Mutating a minibinder against a DinB-like domain-containing protein

The target was a DinB-like domain-containing protein from Bacteroidota.

Target sequence: MKDIADQLRSIINIYSPRLTSIPGSEFEIKPLPNKWSKKEILGHLVDSAQNNARRFVVAQYENSPLIEYDQDKWVSISHYQSYHSSDLIQVWILLNRHICRILEHMPPETVTRTCKTGHAEEHTLEWIAKDYVRHLMHHLNQILPPANSY

Starting binder: QTLEEIIEEIARSPEPLEAFFNANYLYRMENGLDDGDDDGDADGDDAAAAADDDDDDLWMREFRRLTQ

Co-folded model of the target and the binder:
């Protein structure tokens, strides 16, 4: 899991100053009434960090625990649009640093332990950690689109 | 553009780690490995399409080289 934790740490270090630089008005614009603002997308990444941190911990001592969440309900209930942007960014940073530590200390024999996620799909902790990074990058690029060239 | 050509361009970037993550994202989008409309994680319907194991190995090897 060290390689995945190193990727996650690099992402936090690269993207945290860019998130801090987003103008507050741009952060809160809803592109459509039924689409998340950039701030709500960051809030969703906080929700994902909390739920996946639970998976990374509980699956190390329970056999294939079922840990799922309703992402739309979590964003709706959390009211991210009124959240102070600097505080939300700090929560995102610190939760992801916490996940990095969990992954770095995970014994190699433990990474094949499983957790049941959405739709009760069973996945190894290694797969879930890789998918966590994929999902994180997917949403970071929605908030901060890359240039069209490499 | 081949994955090897993309990796060479990453290595020459003034910000190689940022270029790595951007290129990986764009590669996945162009090859149908991520849905651009999808907001979910492991709990959504957006489970990543099976990637080529050789491509995953190339991406991980490049990351290790950039962070050595």

All structures and effects on binding below came from a structure prediction model, so they are presumably sensible guesses, but none was measured.

1. F21→D replaced a phenylalanine in the binder's second helix that lay against target S10, I11, I14 and M137. By the model, the variant was less likely to bind than the starting design, which remained the running best. It could not be placed reliably on the target, probably because a short, charged side chain suits that largely hydrophobic patch poorly.

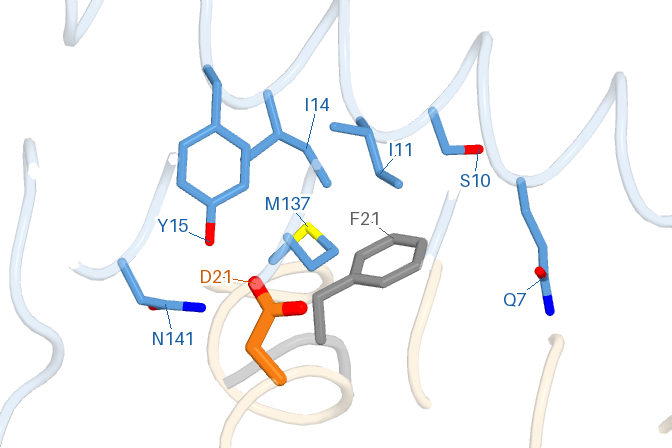
F21→D overlaid on the earlier pose, with the old side chain gray, the new one orange, and target residues including I11, I14 and M137 blue. Dashes in these pictures mark polar contacts in a single prediction; the text counts only contacts that most of the models share.

2. D45→A changed an aspartate in the binder's long loop that only grazed target H119. The model rated this variant more likely to bind, and it became the running best. A45 had no lasting contact with the target, and binder L26 lost its packing against target P146. The contacts did not explain the gain, although removing a charge from a very acidic loop may have eased repulsion within it.

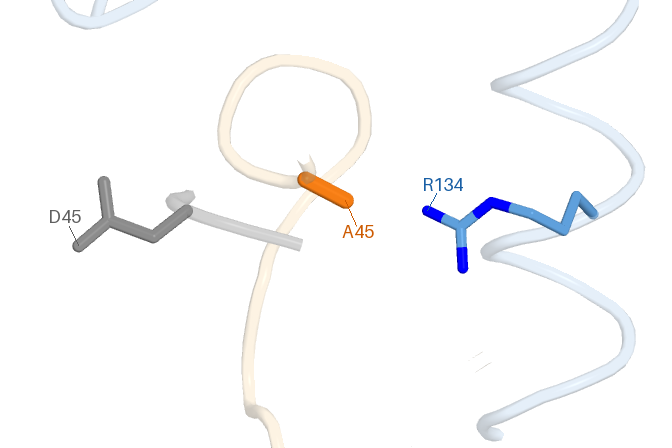
D45→A near target R134, with the old binder overlaid on the new pose.

3. R28→G + D34→G + D46→G removed three side chains. Binder R28, in helix 2, and D34, in the loop, both rested against target R134, with D34 forming a salt bridge, while loop residue D46 sat near the like charge of target E121. Binding became much less likely by the model, and the mutations were dropped. No dependable pose emerged. Losing the hold on R134 or loosening helix 2 with glycine could have been responsible.

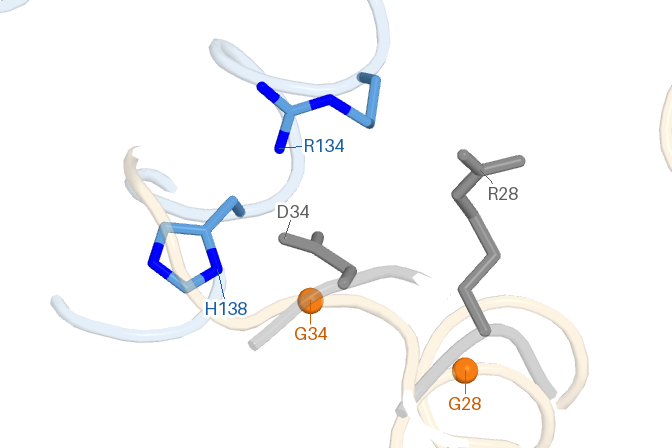
D34→G and R28→G overlaid on the earlier pose, beside target R134 and H138.

4. I6→L + D46→E + R64→L spanned the binder. I6 in helix 1 touched target Y150, D46 lay near target E121, and R64 in helix 3 formed a salt bridge with target D3. This combination was predicted to be less likely to bind than the running best and was set aside. Its position on the target was uncertain. Leucine cannot replace a salt bridge and glutamate keeps the negative charge, but no mutation could be blamed individually.

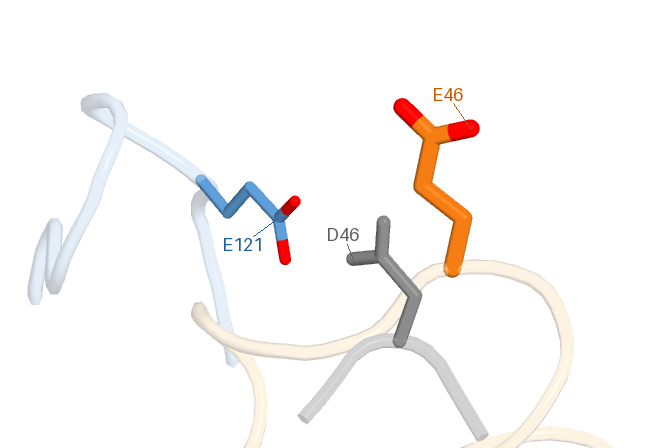
D46→E overlaid on the earlier pose, beside target E121.

5. I7→F + D56→E altered positions in helices 1 and 3, neither in regular contact with the target. The pair made binding more likely, by the model, and both were carried forward. F7 still had no steady partner, but E56 formed a salt bridge with target K130, while binder D41 stopped packing against target H135. Glutamate's extra methylene plausibly helped it reach the lysine, though F7 may also have contributed.

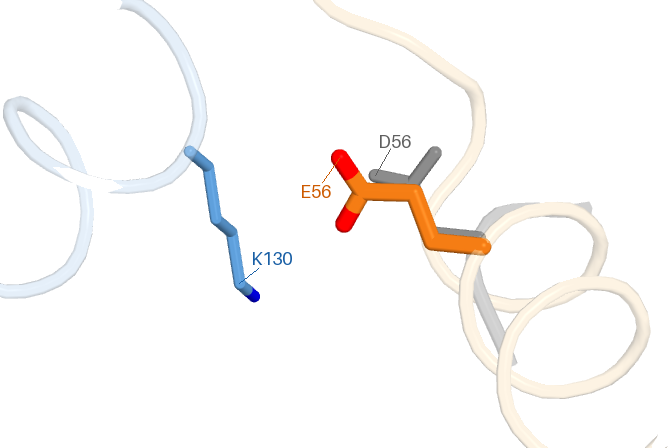
D56→E with target K130.

6. I10→V + G36→A + D46→G + A51→L changed one position in helix 1 and three in the loop. G36 brushed target H138, and the others had no consistent contact at this stage. The variant came out more likely to bind in the model and became the running best. A36 made a backbone hydrogen bond to target Q142, G46 skimmed target E121, and V10 and L51 found no steady partner. Binder D38 gained a backbone hydrogen bond to target H138, and binder D39 engaged target H139 and Q142, although binder Y25 lost target P146. The loop may have settled better against that target helix.

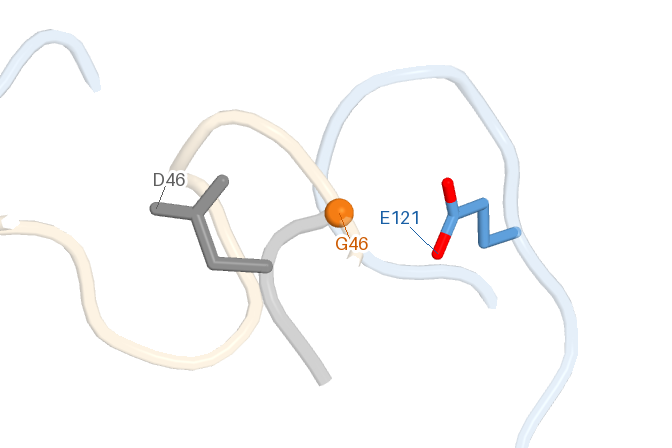
D46→G with target E121.

7. E18→N + Y25→W + F63→V involved three helical residues. In helix 2, E18 touched target I14 and formed a salt bridge with target R18, and Y25 lay against target H138 and N141. In helix 3, F63 covered target D6 and Q7. The model judged the variant far less likely to bind, so it was discarded. There was no trustworthy pose to inspect. A lost charge pair, a bulkier ring at 25 and a missing ring at 63 were all possible causes.

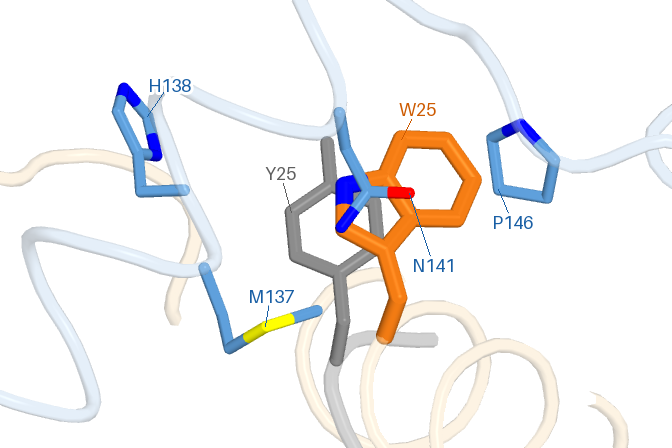
Y25→W overlaid on the earlier pose, among target M137, H138, N141 and P146.

8. S13→A changed a serine between the binder's first two helices that had no persistent target contact. The predicted likelihood of binding was about the same, and the running best kept serine. Alanine did not engage the target either, which suggested that the hydroxyl mattered little here.

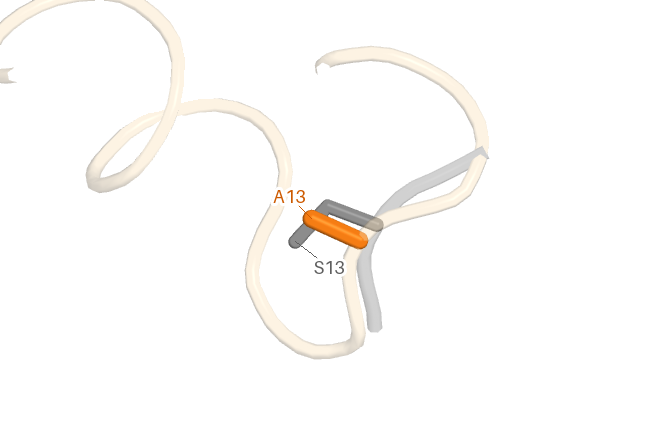
S13→A, with no target residue near enough to draw.

9. N24→Q + M29→I + D52→S replaced two residues in helix 2 and one in the loop, none steadily touching the target. By the model this variant was more likely to bind, and all three mutations were kept. The new side chains also stayed out of the interface. Elsewhere, binder E9 gained packing against target Y150 and binder D38 a backbone hydrogen bond to target Q142, while binder D39 lost contacts with target H44, H135 and H139. The benefit was presumably indirect, perhaps through helix packing or loop shape.

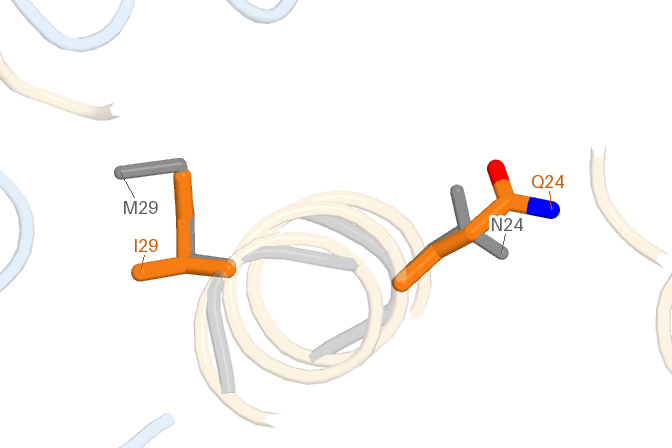
N24→Q and M29→I, with no target residue within drawing range.

10. D35→F + D41→N + F63→S combined two loop mutations with one in helix 3. D35 lightly touched target H138, D41 grazed target Q71 and H135, and F63 rested on target D6 and Q7. Predicted binding became far less likely, leaving the running best unchanged. F35 and N41 stayed marginal, and S63 touched and hydrogen-bonded to Q7 but no longer reached D6. Binder M60 and R64 also lost packing against target Q7 and D6, respectively. The ring may therefore have helped seat helix 3, though its role was not isolated.

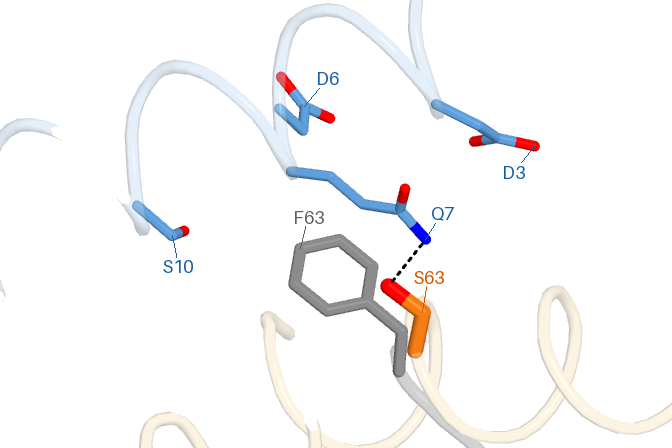
F63→S with target D3, D6, Q7 and S10.

11. Q1→L + F21→Y + Y25→A changed the binder's first residue, which hydrogen-bonded to target Y150, and two aromatics. F21 contacted target Q7, S10, I11, I14 and M137, and Y25 contacted target H138 and N141. The model found the variant less likely to bind, and it was not kept. L1 leaned on Y150, and Y21 stayed in its patch, hydrogen-bonding to S10 and the Q7 backbone. A25 touched only target P146, and binder D34 lost its salt bridge to target R134. The new hydrogen bonds may not have repaid the cost of burying a hydroxyl or removing the ring at 25.

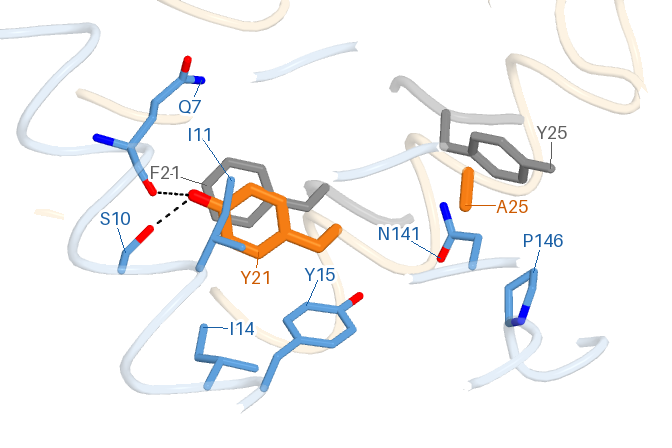
F21→Y and Y25→A with target residues including Q7, S10, I14, N141 and P146.

12. L26→I + D39→V altered a helix 2 leucine lying against target Y150 and a loop aspartate paired with target K35. Binding was less likely by the model, so neither was carried forward. I26 still met Y150, while V39 packed against target H139 and made backbone hydrogen bonds to it and target H135. Binder D34 and D38 lost hydrogen bonds to target H138 and Q142, respectively. Those losses and the missing salt bridge may have outweighed the new contacts, and isoleucine also favors helices less than leucine does.

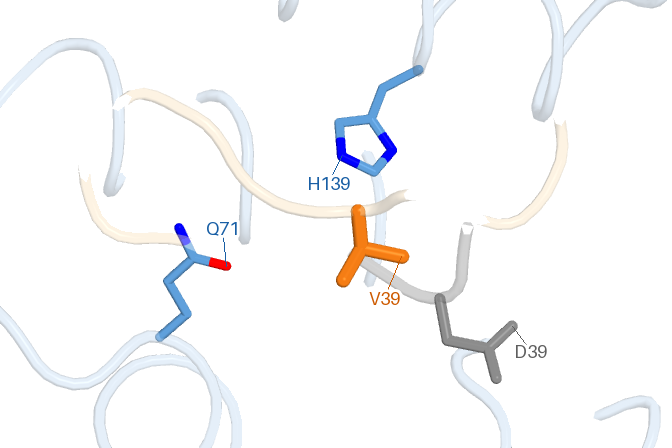
D39→V near target Q71 and H139, with the old binder overlaid on the new pose.

13. D34→E lengthened the loop residue that formed a salt bridge with target R134 and both touched and hydrogen-bonded to target H138. In the model, the variant was about as likely to bind as the running best, which retained aspartate. E34 preserved those interactions, and new contacts from binder D39 and D41 brought no clear benefit. The position seemed to accept an acid of either length.

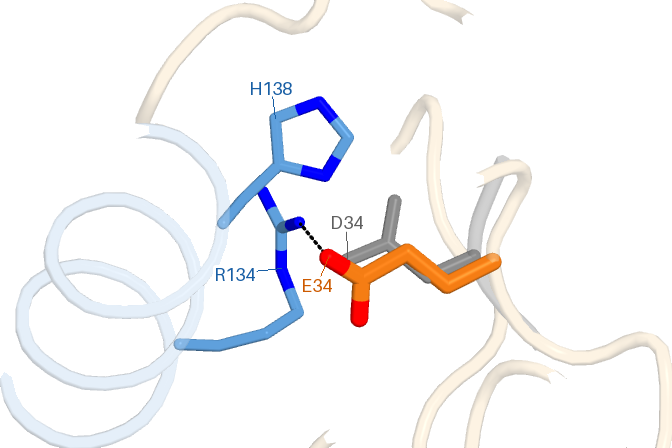
D34→E with target R134 and H138.

14. F21→L + A36→G + E56→D replaced the ring lying across target Q7, S10, I11, I14 and M137 and reversed two earlier mutations. A36 by now only brushed target H138 and Q142, and E56 rested against target K130. The variant was dropped as less likely to bind, by the model. L21 reached only I11, G36 grazed H138, and D56 formed a salt bridge with K130, so that pairing did not require glutamate's length. Poorer coverage of the hydrophobic patch was a plausible cause, as was the lost backbone hydrogen bond from binder D38 to target Q142.

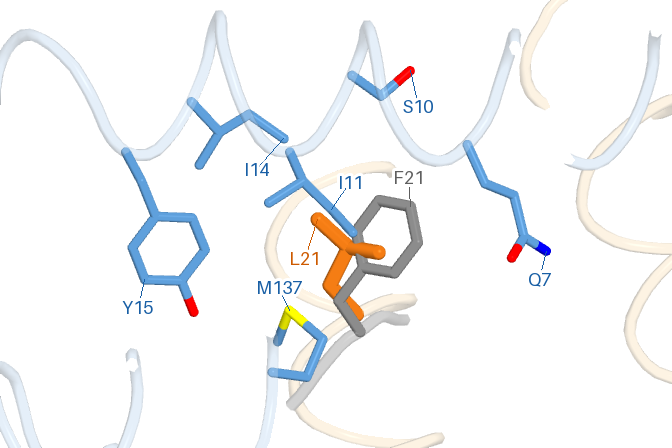
F21→L with target Q7, S10, I11, I14, Y15 and M137.

15. E18→D + Y25→N + D43→E shortened two side chains in helix 2 and lengthened one in the loop. On the target, E18 met I14 and R18, Y25 met H138 and N141, and D43 paired with R55 and touched Y69. The model made this variant much less likely to bind, and the running best stood. E43 kept both contacts. D18 held its salt bridge but lost I14, N25 hydrogen-bonded to N141 but lost H138, and binder D34 lost its salt bridge to target R134. Reduced packing along helix 2 seemed the likeliest explanation.

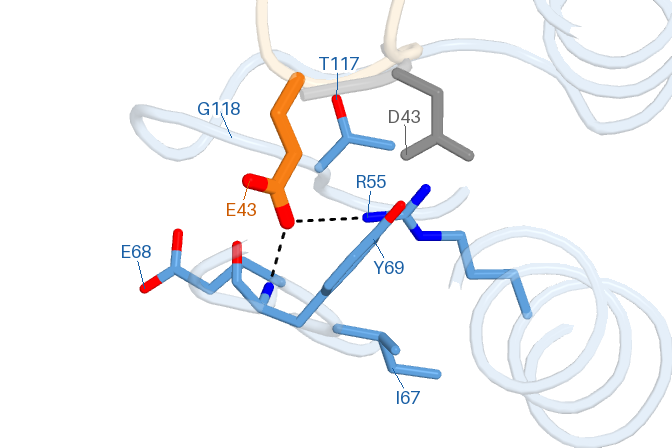
D43→E near target residues including R55 and Y69, with the old binder overlaid on the new pose.

16. A19→G + F21→Y + D34→H changed an alanine in helix 2 that skimmed target Y150, the ring on the target's I11, I14 and M137 patch, and the acid that engaged target R134 and H138. By the model, binding was far less likely, and none was kept. G19 still skimmed Y150, and Y21 again hydrogen-bonded to target S10 and the Q7 backbone. H34 retained H138 but lost the salt bridge. That loss, a buried hydroxyl and glycine within a helix could each have contributed.

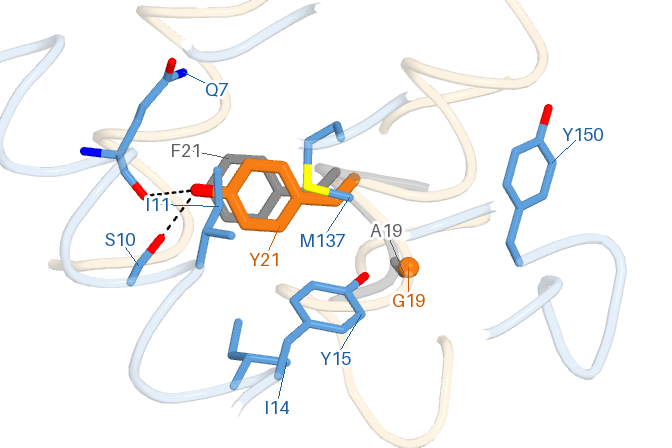
F21→Y and A19→G with target residues including S10, I11, I14, M137 and Y150.

The best design overall was variant 9, which the model rated far more likely to bind than the start. It carried I7→F + I10→V + N24→Q + M29→I + G36→A + D45→A + D46→G + A51→L + D52→S + D56→E.

Final binder: QTLEEIFEEVARSPEPLEAFFNAQYLYRIENGLDDADDDGDADGAGAAAALSDDDEDLWMREFRRLTQ

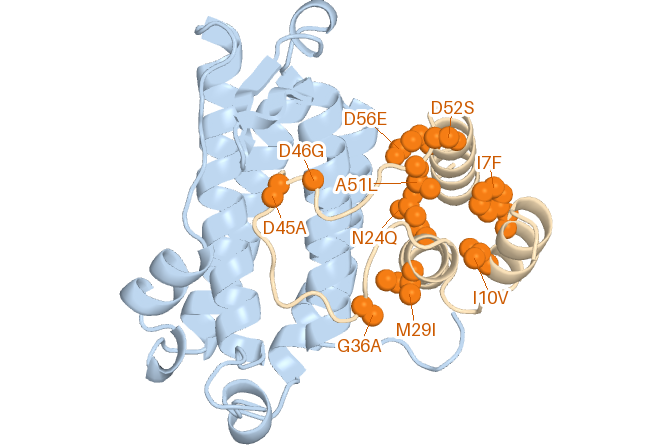
The whole final complex, with the target pale blue, the binder pale orange and side chains that differ from the start as orange spheres.

The predictions favored a binder with phenylalanine at 21 on target I11, I14 and M137, tyrosine at 25 against target H138 and N141, and phenylalanine at 63 over target D6 and Q7. Nonpolar binder residues I6, V10, A23 and L26 gathered around target Y150. Complementary charges surrounded this packing: binder E18 with target R18, either acid at 34 with target R134, binder D39 and D43 with target K35 and R55, and binder R64 with target D3 and D6.

The predicted gains came from positions with little or no direct contact, often in variants that removed spare aspartates from the loop. The changes to avoid, by the model, were shrinking the interface aromatics, adding polarity at 21 and removing salt-bridging charges, even when new hydrogen bonds appeared in exchange. Most of these mutations were tested in combination, so their individual effects remained inferences.